# Substitutions in a minibinder against an Acinetobacter DUF4180 protein

The target is a DUF4180 domain-containing protein from Acinetobacter.

Target sequence: MAHMLQLFHNTRILIIPQNEATTYSLHNINDLLSLAFAENIALIALPVTSLEKCFFQLENRIAGEFIQKFVNYKIRLAFVGNIEKYIHNSKALTDFVYESNHGKACWFIENYAELEHKLKQELKN

Starting binder sequence: SEGEKAEAIIREYVKSGYDKAALRKALREAFPEKLAEEMFLIMVEFFDNKMSPELTISFFKNALQ

Computed backbone of the complex, before any changes:
């Protein structure tokens, strides 16, 4: 199966598997959106390893445009995986990840336990 | 039910300390070969990436309806 549907209370989550062979970029972003619409998805958990190589170079605006597309369609994102090598070399990315993780539109998390933790925190209120 | 079989297998996987060979065997004994293999790969990915047993069980109960 190319995708996995997870329910967390009333949140429908599309999990793209960590071994995903497809590289996601601005060129094929609509394929991901179409899949999310077909399954009525509220949040996509997308592997860091499935992103194009330049994604985390903020100056090229790829990440900003990618995320904005999902914001426009009210679909949330969680980028799942280790991004330490990208953060270590970029203060701008560090600040962006920090601000994103304090919001609702997109999260940069290491694993599914962190995803579950953040979703549970939203439910406490 | 199929979801209840999956739940029992998942709980045993956790109890065994994540014995992948035992998980694969249990799935192959309970489900058709192709489905068992897909379930094995998903369960391993979920637990290797720290998905909780409860969410994993919920996933398979929904998927096997």
């Amino acid at each position: 199966m190319a995708h996995m549907l997870q329910l967390f209370h009333n949140t429908r989550i599309l999990i793209i598997p960590q071994n995903e062979a497809t590289t996601y970029s601005l060129h094929n972003i609509n394929d991901l959106l179409s899949l999310a619409f077909a399954e009525n998805i509220a949040l996509i958990a997308l592997p860091v390893t499935s992103l194009e190589k330049c994604f985390f170079q903020l100056e090229n605006r790829i990440a900003g445009e990618f995320i904005q597309k999902f914001v426009n369609y009210k679909i949330r994102l969680a980028f799942v995986g280790n991004i330490e090598k990208y953060i270590h070399n970029s203060k701008a990315l560090t600040d962006f990840v920090y601000e994103s993780n304090h919001g609702k539109a997109c999260w940069f998390i290491e694993n599914y336990a962190e995803l579950e933790h953040k979703l549970k925190q939203e439910l406490k209120n | 039910s199929e979801g209840e079989k999956a739940e029992a297998i998942i709980r045993e996987y956790v109890k065994s300390g994540y014995d992948k060979a035992a998980l694969r065997k249990a799935l192959r004994e309970a489900f058709p070969e192709k489905l068992a293999e897909e379930m094995f790969l998903i369960m391993v990915e979920f637990f290797d990436n720290k998905m909780s047993p409860e969410l994993t069980i919920s996933f398979f109960k929904n998927a096997l309806q």

All structures and outcomes below are computed predictions, plausible but not confirmed by measurement.

## Binder helices 3 and 4 and their connecting loop

Q: In round 1, the parent (the best design so far) is the starting binder. Its E38, in helix 3, grazes target M1, and its F59, in helix 4, rests on target M4, L5 and Q6. If E38M/F59W were made, would you expect a stronger or weaker binder?

A: Much weaker, by prediction, so the parent stays. The variant has no reliable docked position. Tryptophan may be too bulky against the target strand, but either substitution could be responsible.

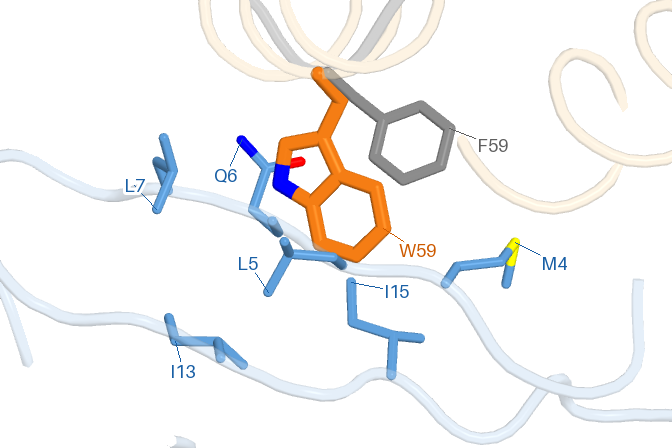
F59W overlaid on the parent's pose near target M4, L5 and Q6, with the old side chain gray, the new one orange and target residues blue. In every panel, a dashed line is a polar contact in that particular model; the text follows the consensus of the predictions, so the two can differ.

Q: Binder E45 lies against target P17 and Q18 and hydrogen-bonds to Y112 and the Q18 backbone. In the binder's loop, S52 hydrogen-bonds to target E116. What's the verdict on E45K/S52R?

A: Unfavourable, with far weaker predicted binding and no dependable placement. Lysine cannot accept hydrogen bonds as glutamate does, and arginine may not fit where serine sits, though this round cannot separate the two.

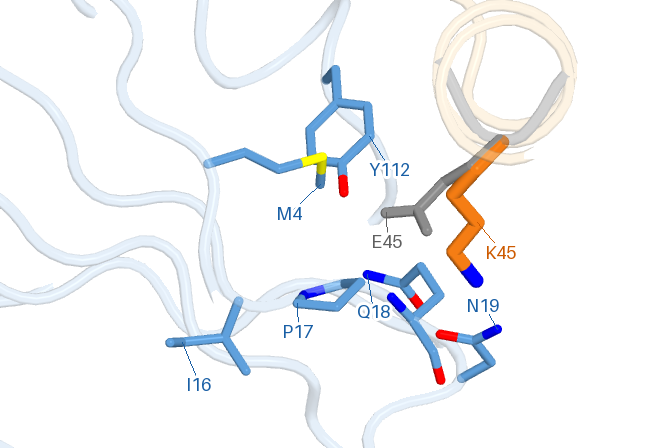
E45K overlaid on the parent's pose, near target P17, Q18 and Y112.

Q: Binder L55, in helix 4, nestles against target F8 and E116. Predict the consequence of L55Y for target engagement.

A: Engagement is expected to be much weaker, and no convincing complex emerges. The space between the target's strand and helix probably cannot take an aromatic ring.

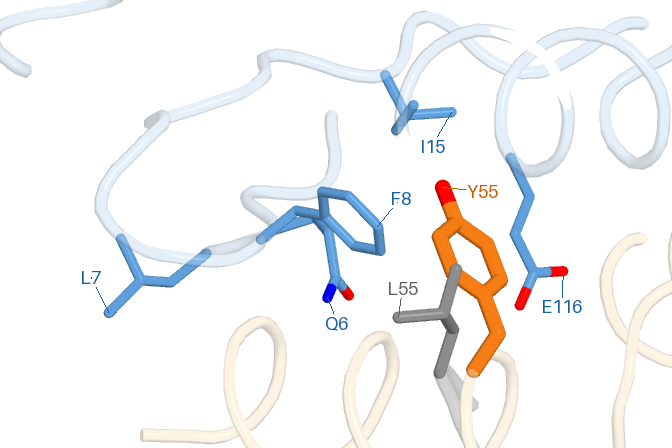
L55Y with target F8, I15 and E116.

Q: Binder F46, in helix 3, contacts target M4 and I15. Loop residue K50 leans on target N111 and shares a backbone hydrogen bond with A113. Would F46Y/K50G make a stronger or weaker binder?

A: Far weaker in the model, which cannot place it with confidence. A hydroxyl in a nonpolar contact could be costly, as could losing the lysine side chain.

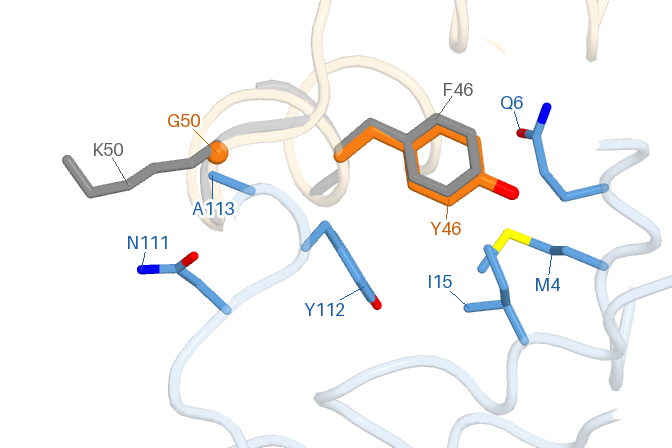
F46Y/K50G overlaid on the parent's pose, near target M4, I15, N111 and A113.

Q: What's the verdict on K50G alone, at the binder position beside target N111 and A113?

A: Unfavourable: predicted binding falls sharply, again without a settled pose. K50G is enough to explain the previous round, leaving the effect of F46Y unknown. Glycine removes the side chain next to target N111 and may loosen the loop.

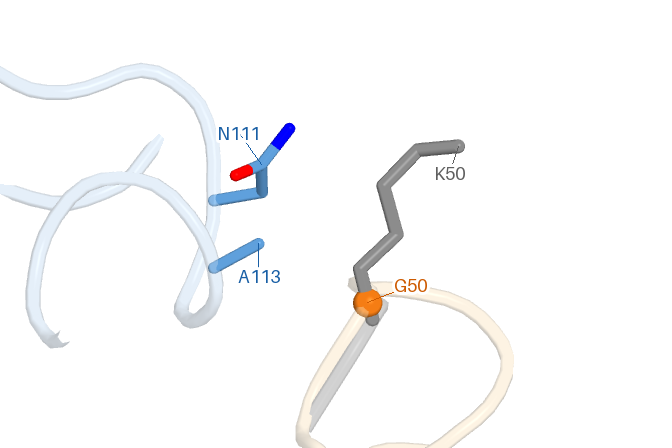
K50G with target N111 and A113.

## Binder helix 4 and the end of helix 3

Q: In helix 4, binder S58 just reaches target Q6, while F59 covers target M4, L5 and Q6. Predict the consequence of S58E/F59Y for target engagement.

A: Stronger engagement is predicted, and this variant becomes the parent. E58 lightly brushes target Q6 and L7, Y59 rests on L5, and binder I42 and F46 lose contact with target M4. These contacts do not explain the gain, and neither substitution can be credited alone.

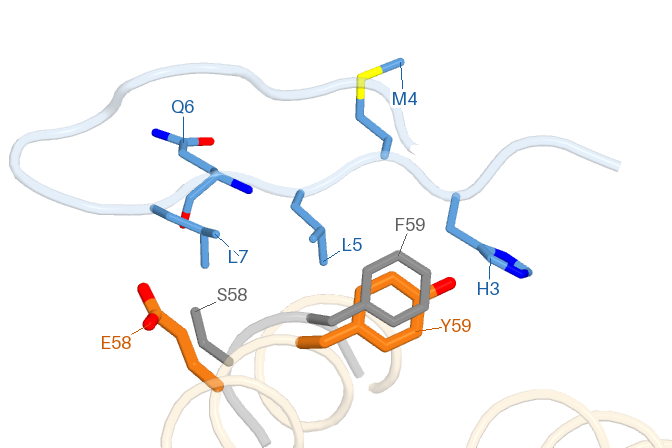
S58E/F59Y with target M4, L5, Q6 and L7.

Q: In the new parent, L55 touches target L7, F8 and E116. If L55W were made, would you call the result a stronger or weaker binder?

A: Much weaker, as modelled, with no trustworthy docking. Like tyrosine, tryptophan probably overfills a space that suits leucine.

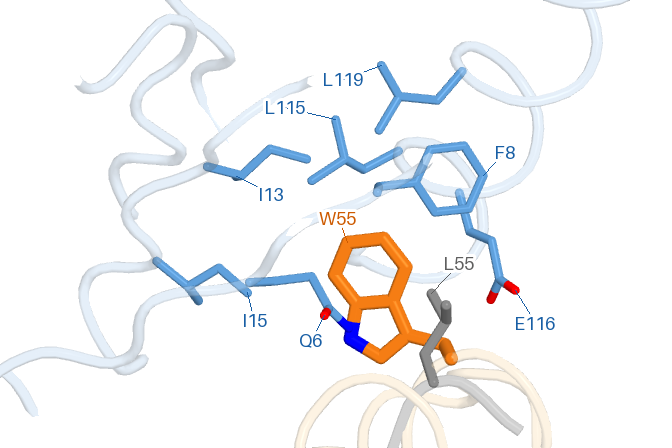
L55W with target F8, I15, L115 and E116.

Q: Binder L55 has those same contacts, and Y59 sits on target L5. What's the verdict on L55V/Y59Q?

A: Unfavourable, with far weaker computed binding and an uncertain pose. Valine is shorter than leucine and less suited to a helix, while glutamine gives up the aromatic surface. Either could matter.

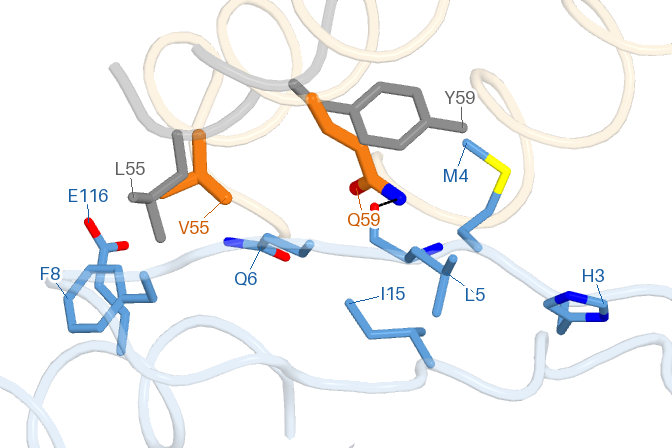
L55V/Y59Q with target L5, Q6, F8 and E116.

Q: Binder N49, at the end of helix 3, lies against target Y112, and their backbones share a hydrogen bond. Predict the consequence of N49G for target engagement.

A: Much weaker engagement is expected, as the binder finds no clear seat. Glycine keeps the backbone groups, but its flexibility and lack of a side chain may leave them poorly positioned.

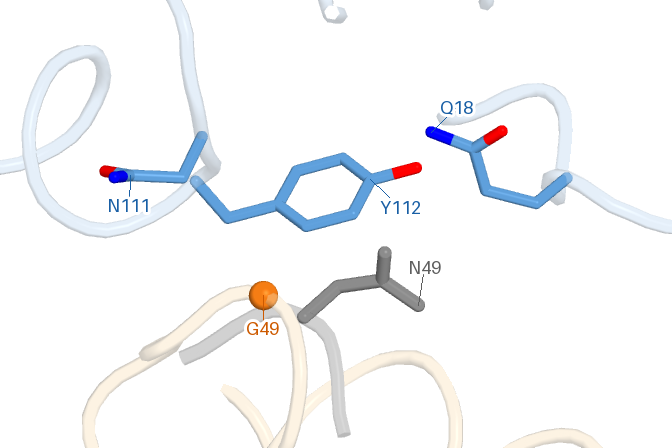
N49G with target Q18, N111 and Y112.

Q: Binder E58 makes only glancing contact with target Q6 and L7. Would E58Q give a stronger or weaker binder?

A: Stronger, by prediction, so the parent now carries Q58 and Y59. Q58 settles against target Q6 and hydrogen-bonds to the L7 backbone. Its amide can donate a hydrogen bond, which glutamate's carboxylate cannot, and this may explain the gain. Elsewhere, binder I42 now touches target E20, and binder E38 comes near that same acidic residue.

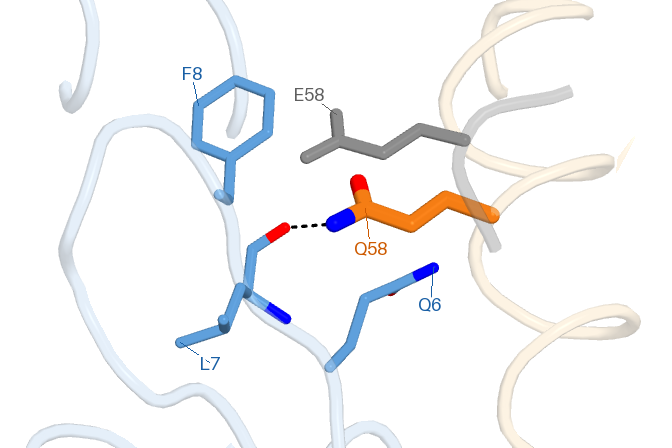
E58Q with target Q6, L7 and F8.

## Around target Q18 and E116

Q: Binder E45 now rests on target P17 and Q18 and hydrogen-bonds to the backbones of Q18 and N19. What's the verdict on E45N?

A: Unfavourable, with weaker predicted binding. N45 still touches target Q18 and bonds to its backbone and side chain, but loses P17 and N19. Binder E38 and I42 also part from target E20. Asparagine seems too short to span this target loop.

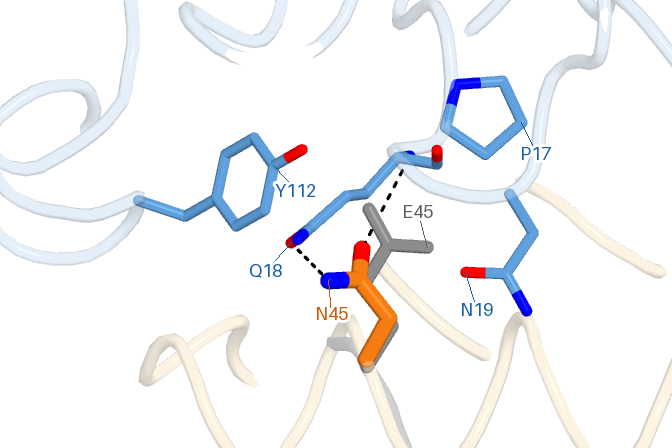
E45N with target P17, Q18 and N19.

Q: Binder L55 sits against target F8 and E116. Predict the consequence of L55N for target engagement.

A: Modelled engagement is weaker. N55 keeps contact with target F8, hydrogen-bonds to E116, and bonds through its own backbone to Q6. However, binder E45 loses its bond to target N19, and binder E38 and I42 leave target E20. The new polar contacts apparently do not repay the loss of leucine's nonpolar fit.

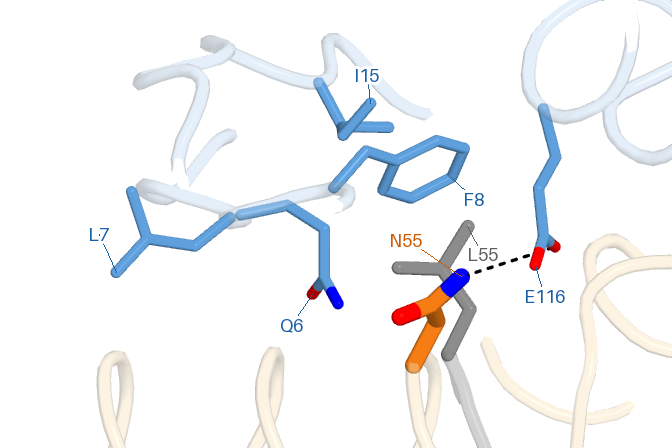
L55N with target Q6, F8 and E116.

Q: Binder L35, in helix 3, skims target M1, while S52 hydrogen-bonds to target E116 through both backbone and side chain. If L35F/S52T were made, would you expect a stronger or weaker binder?

A: Far weaker in the prediction, with no well-defined complex. Threonine keeps the hydroxyl, but its extra methyl may crowd the loop. The larger residue at position 35 could also be responsible.

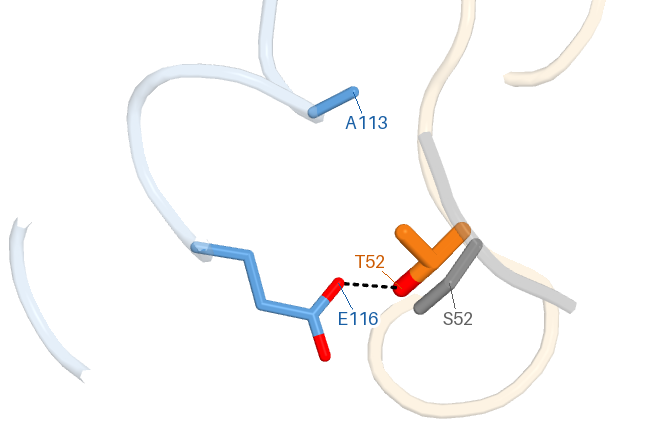
S52T with target A113 and E116.

Q: Binder K50 contacts target N111 and A113 and retains its backbone bond to A113. What's the verdict on K50T?

A: Unfavourable: computed binding is much weaker, and placement is unreliable. Together with K50G, this suggests that the loop benefits from lysine's long, unbranched side chain, even though the hydrogen bond comes from the backbone.

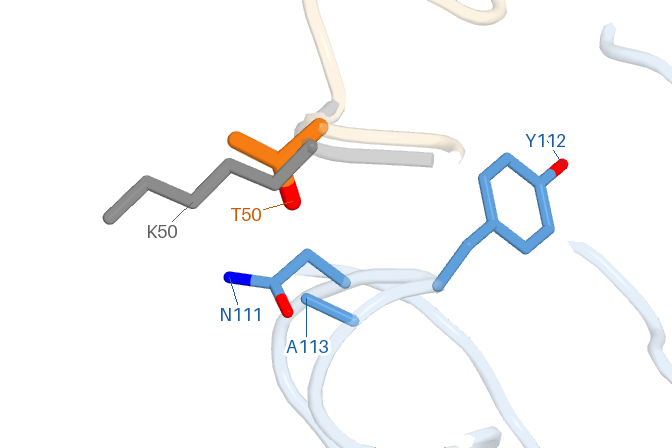
K50T with target N111, Y112 and A113.

## The target's N-terminal region

Q: Binder A63, near the end of helix 4, touches target M1. Predict the consequence of A63Y for target engagement.

A: Much weaker engagement is predicted. Y63 makes no lasting contact with the target. Binder E45 trades its bond to target N19 for one to Y112, and binder E38 and I42 lose target E20. The large ring may not fit where alanine does, shifting the binder.

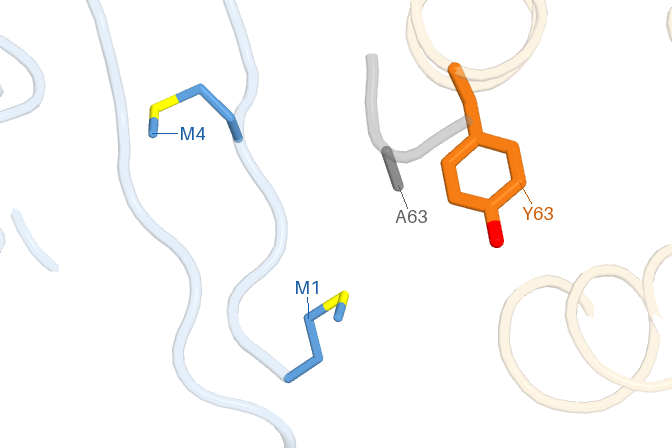
A63Y with target M1 and M4.

Q: Binder F46 now lies among target I15, P17 and Y112, with A63 still on target M1. Would F46Y/A63I make a stronger or weaker binder?

A: Far weaker, as computed, with no credible bound arrangement. Burying a hydroxyl at 46 or adding bulk at 63 could each hurt, but neither substitution is tested alone.

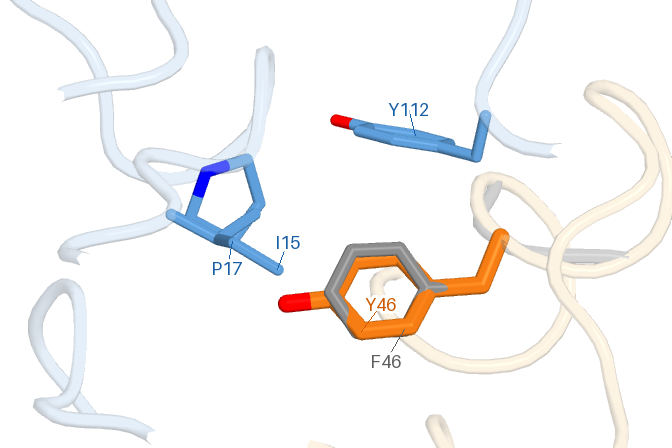
F46Y overlaid on the parent's pose, near target I15, P17 and Y112.

Q: Binder N62, in helix 4, hydrogen-bonds to the backbone of target L5. What's the verdict on N62L?

A: Unfavourable, with weaker modelled binding. L62 lies against target M4 and L5, but its side chain cannot form the hydrogen bond, and binder E38 and I42 again leave target E20. The exposed strand backbone probably prefers a polar partner.

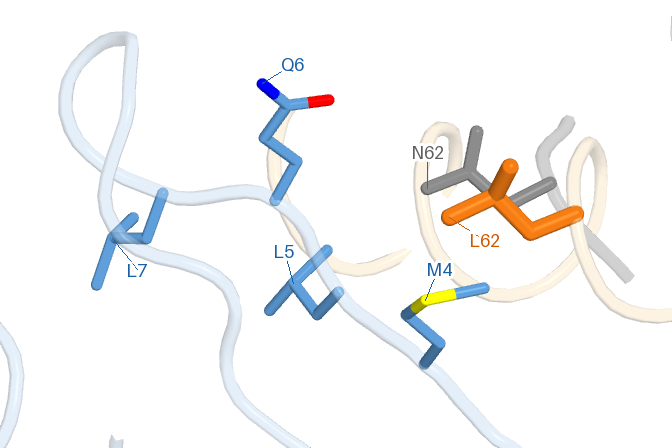
N62L with target M4, L5 and Q6.

Q: Binder E38 rests on target M1 and lies near target E20, which carries the same charge. Predict the consequence of E38K for target engagement.

A: Stronger engagement is expected, and the substitution is kept. K38 only grazes target E20, while binder L55 gains contact with target I15. Relief of charge repulsion is a likelier explanation than a firm salt bridge.

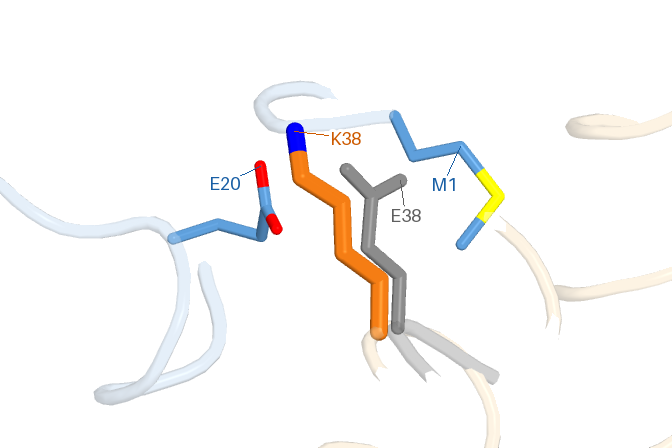
E38K with target M1 and E20.

## The whole interface

The best design overall carries E38K/S58Q/F59Y relative to the start. It is predicted to bind far better than the starting binder, and its interface is modelled with confidence.

Final binder sequence: SEGEKAEAIIREYVKSGYDKAALRKALREAFPEKLAEKMFLIMVEFFDNKMSPELTIQYFKNALQ

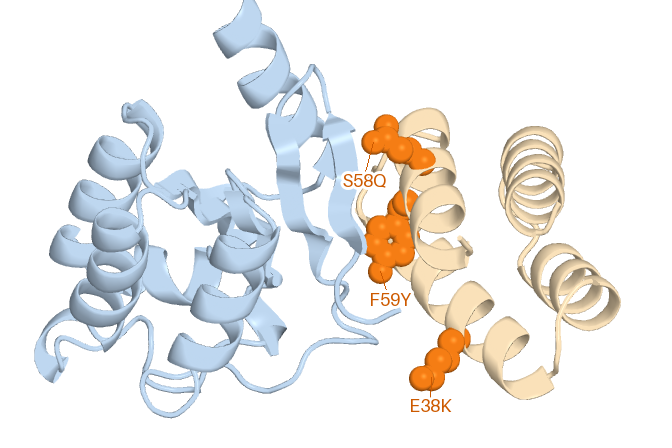
The final complex, with the target pale blue, the binder pale orange and the side chains that differ from the start shown as orange spheres.

In binder helix 3, the predictions favour glutamate at 45, long enough to reach the backbones of target Q18 and N19, and lysine over glutamate at 38, near target E20. Binder I42 and F46 supply nonpolar contact around target P17, with F46 also reaching I15 and Y112.

Around the binder's loop, they favour keeping N49 and K50, whose backbones bond to target Y112 and A113. The small, polar S52 bonds to target E116, although its importance is never tested alone.

In helix 4, they favour a medium-sized nonpolar leucine at 55, amides at 58 and 62 that bond to the backbones of target L7 and L5, and a small alanine at 63. Position 59 stays aromatic in every parent.

The predictions disfavour aromatic bulk at binder positions 55 and 63, glycine at 49 or 50, threonine at 50, and a shorter side chain at 45. They also favour matching polarity to the site: asparagine loses to leucine at 55, beside target F8, while leucine loses to asparagine at 62, facing the target's backbone.